# A Helical Minibinder Against a Bacterial Helix-Turn-Helix Regulator

The starting design is a 71-residue minibinder that lays two helices against a mostly helical surface of its target, a bacterial helix-turn-helix transcriptional regulator.

Target sequence: MENFHHTGGCPIRDVLSKLGDKWTMLIMVTLKTNGTMRFCDIQKTIGDISQRMLTVTLRSLETDGLVIRKVYAEVPPRVEYSLTEMGHSLMPHIESLVGWALEHMADILERRGVQQEVD

Starting design: SGMTRAEKRALLKRLIRQFEEADARYDRLMDKLERMGKPPGESITEAMAALYRVLKLFRAMADILLEIVKS

Backbone model:
């Protein structure tokens, strides 16, 4: 799902809106785990992402400073992707937020579906 | 858990499809809530349950992807 509420001029909101995108998360998990990868290797690892979607998502991540694209002057040129220091530093926070939500939403939903009895 | 690499990839593909369905349902429920002004508590609860399912599927996709990558 793409967040169409673009908040130009607020980098924090722009970064947070990306966290709702499944391709962003799958790409970041892949790069965190495997380190530096070529485009085709990222696509093969995820398996179910189109070339267009991978291109768009990587470009967006590069623009926001979460991924770095390096071009090596070889014949033919070699292009590789990796998480930046910012990207690596963000991942534990995402994991903690999702974990917190999953832990507490179960309890909240139970309360909303179970009438309080005593207390 | 003893799944082959091919089985893990098939699971990931299925989880991605399930996530897309759950995410679309959550979006429809949120659009409905925005139109209500004063949504009833039951409608809010339904949207929260839909979000919970989205988050569970999100975690499951990440977990199986990690298994594929590490295997």
């Amino acid at each position: 799902m793409e967040n169409f509420h673009h908040t130009g001029g607020c980098p924090i909101r722009d970064v947070l809106s990306k966290l709702g995108d499944k391709w962003t998360m799958l790409i970041m998990v892949t790069l965190k785990t495997n380190g530096t990868m070529r485009f085709c290797d990222i696509q093969k690892t995820i398996g179910d992402i189109s070339q267009r979607m991978l291109t768009v998502t990587l470009r967006s991540l590069e623009t926001d400073g979460l991924v770095i694209r390096k071009v090596y002057a070889e014949v033919p040129p070699r292009v590789e992707y990796s998480l930046t220091e910012m990207g690596h530093s963000l991942m534990p926070h995402i994991e903690s937020l999702v974990g917190w939500a999953l832990e507490h939403m179960a309890d909240i939903l139970e309360r909303r579906g179970v009438q309080q009895e005593v207390d | 858990s003893g799944m082959t690499r091919a089985e893990k990839r098939a699971l990931l593909k299925r989880l991605i499809r399930q996530f897309e369905e759950a995410d679309a349902r959550y979006d429809r429920l949120m659009d409905k809530l925005e139109r209500m002004g004063k949504p009833p508590g039951e409608s809010i609860t339904e949207a929260m349950a839909a979000l919970y399912r989205v988050l569970k599927l999100f975690r499951a996709m990440a977990d199986i992807l990690l298994e594929i990558v590490k295997s």

The binder's first helix meets target Lys22, Trp23, Lys44 and Thr45. Its second runs from target Arg112, past Leu102, to Met25 and Thr33. All structures here are predicted, and every verdict on binding comes from scoring their interfaces, not from measurement. Each round makes substitutions in the working design, the best binder so far, and is judged against it.

## The middle of the second helix

What does L55W do to the starting design?

It is predicted to impair binding severely. Binder Leu55 rests against target Leu102, whereas the tryptophan variant cannot be placed reliably on the target. The large ring probably lacks room, and leucine stays.

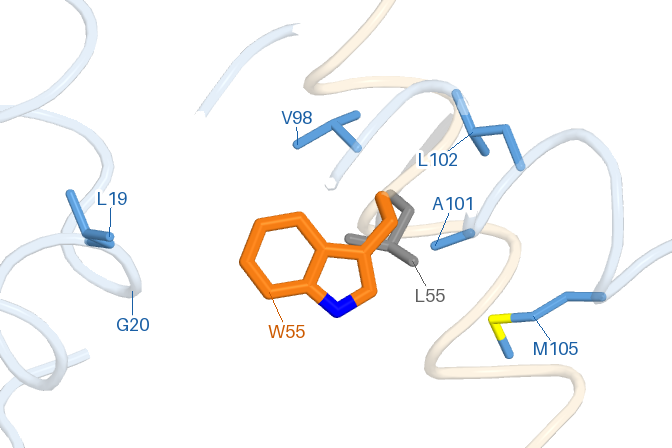
L55W is laid onto the earlier pose near target Val98, Leu102 and Met105, with the old side chain gray, the new one orange and target residues blue. These views use one predicted model apiece and draw its polar contacts as dashes; the discussion ignores those that don't recur across predictions.

How does Y52M fare?

It is about level by the score and is not kept. Like binder Tyr52, methionine covers target Leu102, Met105, Ala106 and Leu109, suggesting that this patch needs nonpolar bulk more than a ring. A new salt bridge from binder Arg53 to target Glu117 brings no net gain.

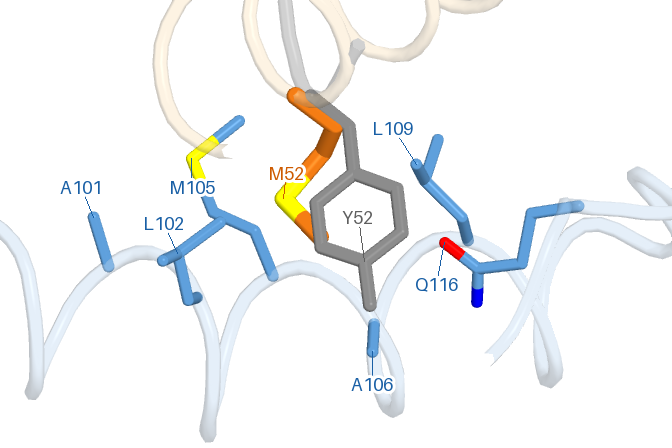
Y52M is shown with target Leu102, Met105, Ala106 and Leu109.

What follows when F58Y adds a hydroxyl?

The substitution is predicted to boost binding greatly and enters the working design. Binder Tyr58 keeps phenylalanine's contacts with target Met25 and Val98, reaches Ile94 and hydrogen-bonds to the backbone of Leu19. Binder Met61 and Ala62 also settle against target Met25. The hydrogen bond may help, but it is absent from some later models, so closer packing may matter too.

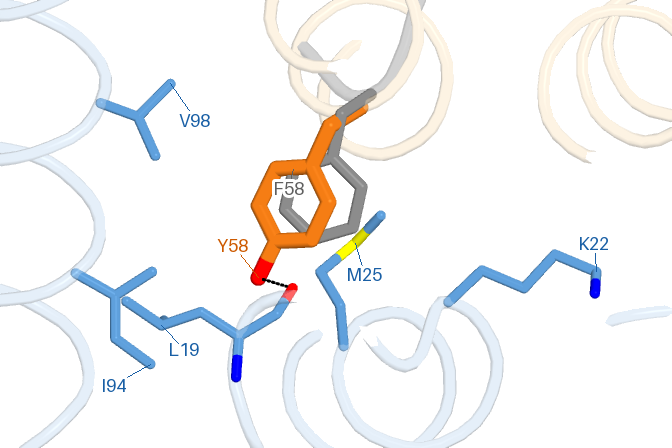
F58Y is shown with target Leu19, Met25, Ile94 and Val98.

## Around target Lys22 and Met25

How do I16L and L51Y perform together?

The pair is far inferior by the score and is dropped. Binder Ile16 lies against target Lys22, Trp23 and Leu26, and binder Leu51 against target Met105, but the variant has no dependable placement. Either altered branching or added bulk could be responsible.

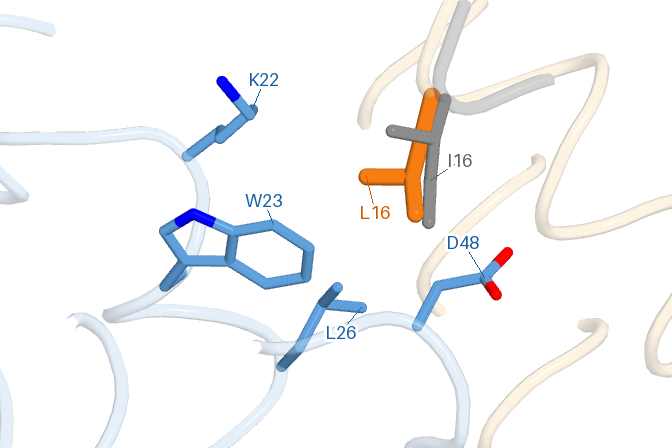
I16L is shown with target Lys22, Trp23, Leu26 and Asp48.

What is the effect of M61V?

This variant is predicted to bind far worse, so methionine stays. Binder Met61 touches target Met25, while valine leaves no convincing model of the complex. A short, branched side chain may fail to reach, and it is also less suited to a helix.

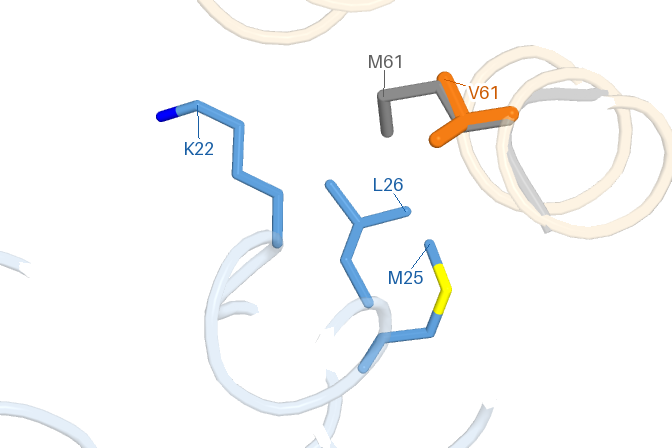
M61V is laid onto the earlier pose beside target Lys22, Met25 and Leu26.

What does F19Y do on the first helix?

Predicted binding is about unchanged, and phenylalanine is retained. Either ring leans on target Lys22. Binder Asp23, Tyr26 and Asp27 gain contacts with target Arg13, while binder Tyr58 loses its links to target Leu19 and Ile94, so the changes may cancel.

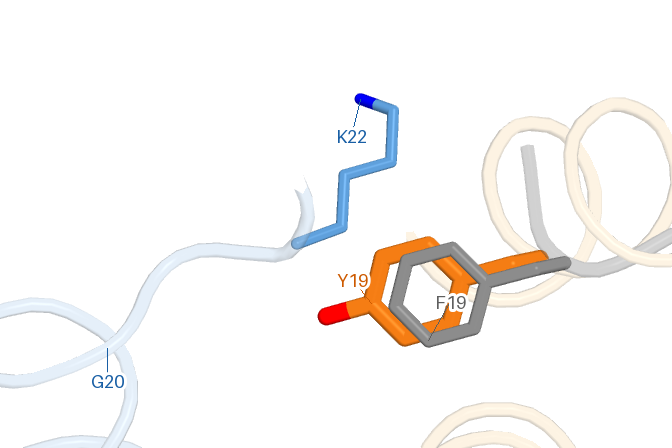
F19Y is shown with target Gly20 and Lys22.

What happens when E20D shortens an acidic side chain?

It is predicted to improve binding and is carried forward. Binder Asp20 keeps the salt bridge to target Lys22 but gives up glutamate's packing there, and binder Met61 now touches that lysine. Contacts from binder Ile16 to target Leu26 and binder Tyr58 to target Ile94 lapse. The shorter acid may position the lysine better, though the contacts give no clear explanation.

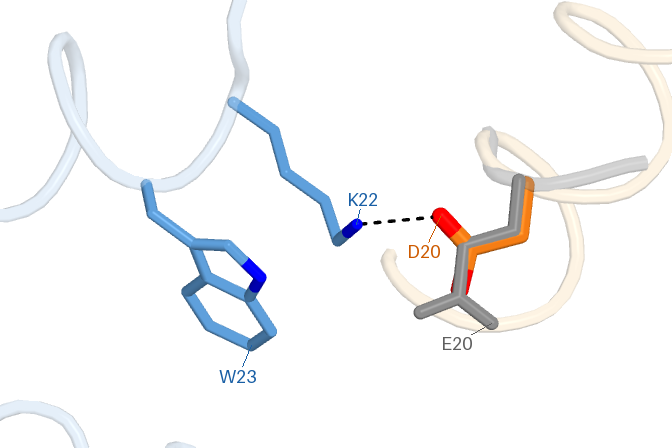
E20D is shown with target Lys22 and Trp23.

## The binder's ends, near target Thr33 and Lys44

How does the combination of R9K and L66T compare?

It is superior by the score, and both substitutions join the working design. Binder residue 9 shifts its hydrogen bond from the backbone of target Thr45 to that of Lys44. Binder Leu66 presses on target Thr33, whereas threonine only grazes Val29 and Thr33. Binder Val69 gains target Thr30 and Asn34, and binder Ile16 regains target Leu26. A smaller residue 66 may let the helix end settle, but neither substitution can be credited alone.

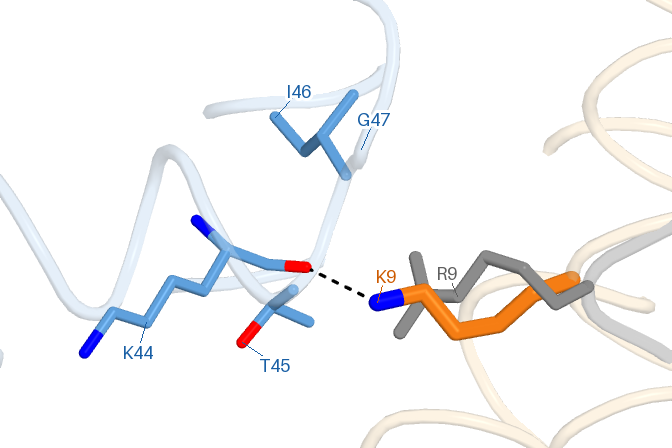
R9K is shown with target Lys44, Thr45, Ile46 and Gly47.

What about K9R together with V69L?

The pair is predicted to diminish binding and is set aside. Binder Arg9 keeps lysine's bond to the backbone of target Lys44 and adds one to Thr45. Binder Leu69 keeps target Thr30 and Thr33, trading Asn34 for Val29 and Thr45. These added contacts do not explain the decline, and either substitution could cause it.

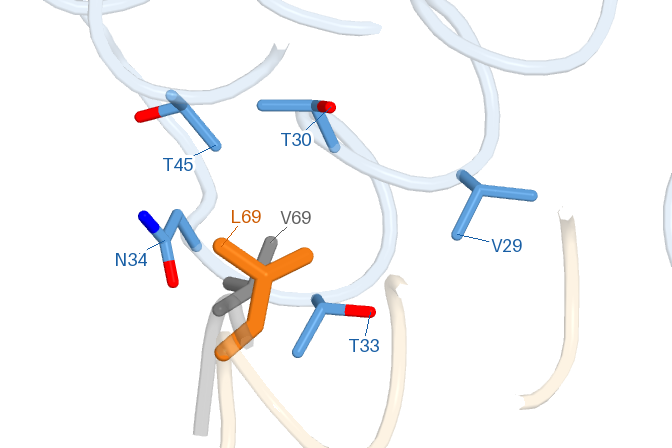
V69L is shown with target Val29, Thr30, Thr33, Asn34 and Thr45.

Where does pairing Y58R with V69I lead?

The variant is predicted to bind much worse and is discarded. Binder Tyr58 sits against target Gly20, Met25 and Val98, and binder Val69 against target Thr30, Thr33 and Asn34. With both replaced, no reliable arrangement emerges. Placing a charge in the largely nonpolar site of residue 58 is a plausible cause, though isoleucine's extra bulk may contribute.

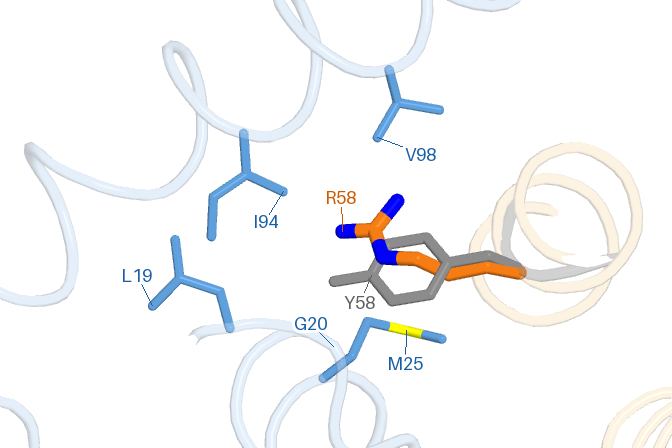
Y58R is laid onto the earlier pose near target Gly20, Met25 and Val98.

## The edges of the interface

How does F19Y behave in the current working design?

It again scores about the same and is not adopted. Binder Tyr19 preserves the ring's contact with target Lys22 and adds a hydrogen bond to the backbone of Gly20. That bond may merely replace one with water.

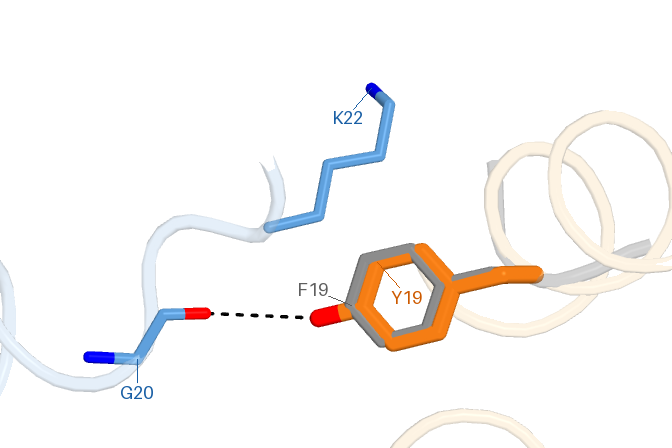
F19Y is shown beside target Gly20 and Lys22.

What does T45W do near the start of the second helix?

It is predicted to impair binding, so threonine remains. Binder Thr45 touches and hydrogen-bonds to target Arg112. Tryptophan spreads over target Ile108, Arg112 and Val114 but loses that bond. The backbone bond from binder Gly41 to the arginine also goes, as does binder Met48's packing on target Ile108 and Arg112. The ring seems to disrupt a small network.

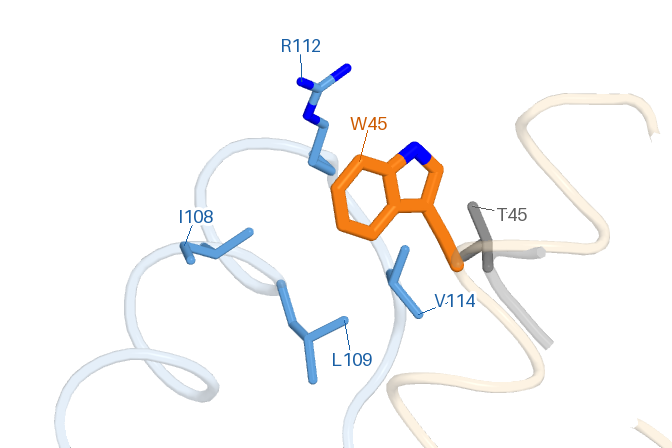
T45W is shown with target Ile108, Leu109, Arg112 and Val114.

How does K13R affect the design?

Predicted binding holds roughly steady, and lysine stays. Both side chains touch target Asp48, and arginine adds a salt bridge. An ion pair with a loop residue may be too exposed to water to contribute much.

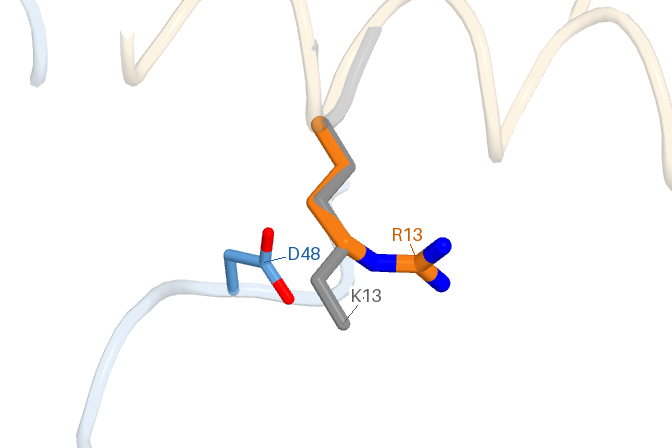
K13R is shown with target Asp48.

What comes of Y26R?

The score is essentially unmoved, and tyrosine is retained. Neither residue makes a lasting contact with the target, which probably explains the tolerance.

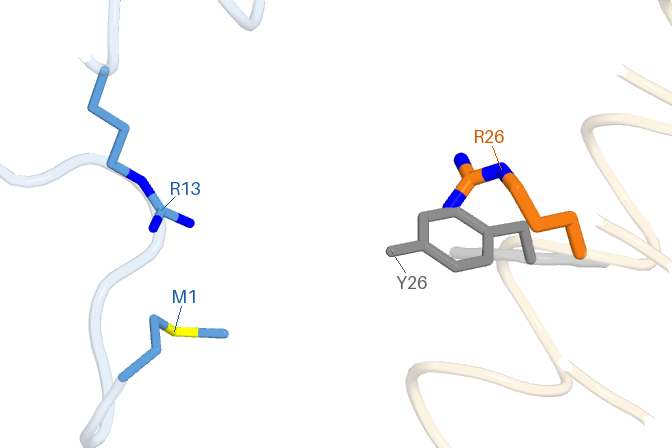
Y26R is shown with target Met1 and Arg13.

## The nonpolar face of the second helix

What happens when Y52F removes a hydroxyl?

The variant is predicted to bind about equally well and is not kept. Both rings cover target Leu102, Met105, Ala106, Leu109 and Gln116. As the methionine round also suggests, the hydroxyl appears dispensable.

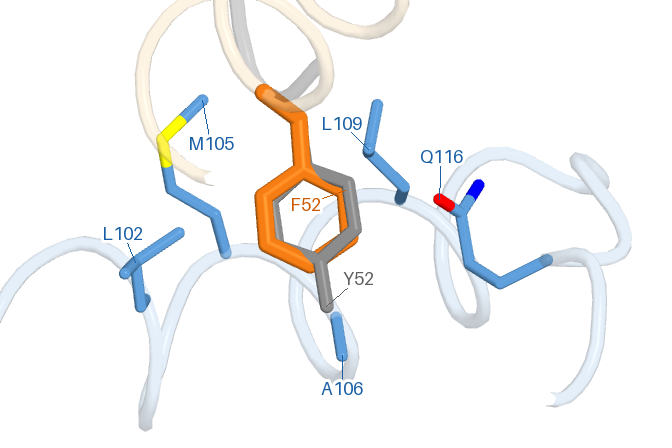
Y52F is shown with target Leu102, Met105, Ala106, Leu109 and Gln116.

How does A62L compare?

It is inferior by the score, and alanine stays. Binder Ala62 touches only target Met25. Leucine also reaches target Leu26 and Val29, but binder Met61 loses its contact with target Met25, which suggests crowding.

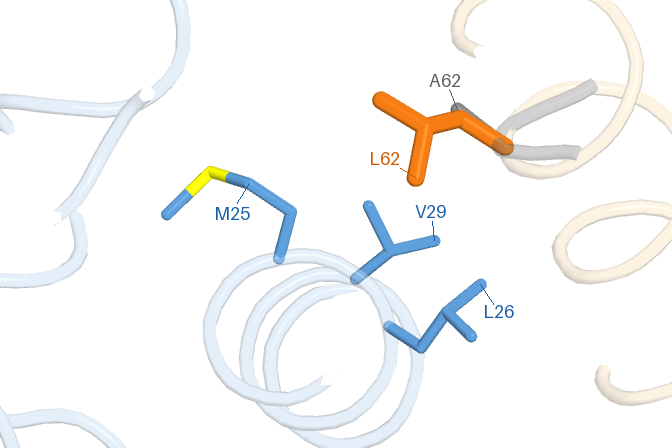
A62L is shown with target Met25, Leu26 and Val29.

## The whole interface

The best design overall carries R9K, E20D, F58Y and L66T. It is predicted to bind far better than the start, with a confidently modelled interface.

Final design: SGMTRAEKKALLKRLIRQFDEADARYDRLMDKLERMGKPPGESITEAMAALYRVLKLYRAMADILTEIVKS

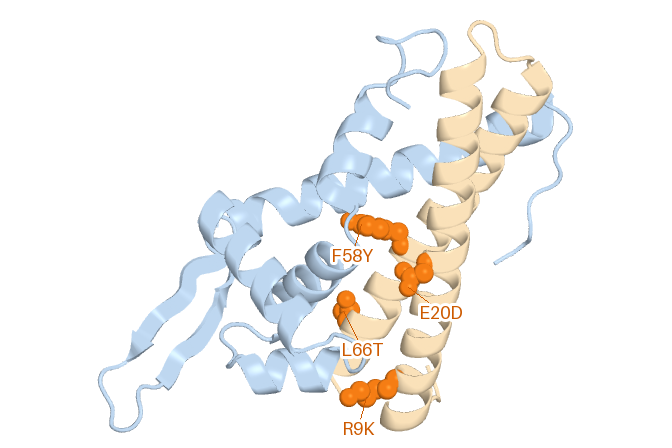
The final complex shows the target in pale blue and the binder in pale orange, with side chains that differ from the start as orange spheres.

The predictions favor a closely fitted, mostly nonpolar second helix. Around target Met25, they prefer tyrosine at binder position 58, a long, flexible methionine at 61 and a small alanine at 62. Along target Leu102 to Leu109, leucine suits binder position 55, while 52 accepts tyrosine, phenylalanine or methionine.

Polar contacts frame this face, with a short acid at binder position 20 for target Lys22 and a small hydrogen-bonding residue at binder position 45 for target Arg112. Binder Lys9 and Thr66 are favored as a pair, and the case for keeping binder Ile16, Leu51 and Val69 also rests on paired substitutions.

The predictions disfavor added bulk at binder positions 45, 55 and 62, valine at 61 and possibly a charge at 58. Extra polar bonds from binder positions 13 and 19 bring no evident gain, so preserving the fit of neighboring residues appears to matter more than adding contacts.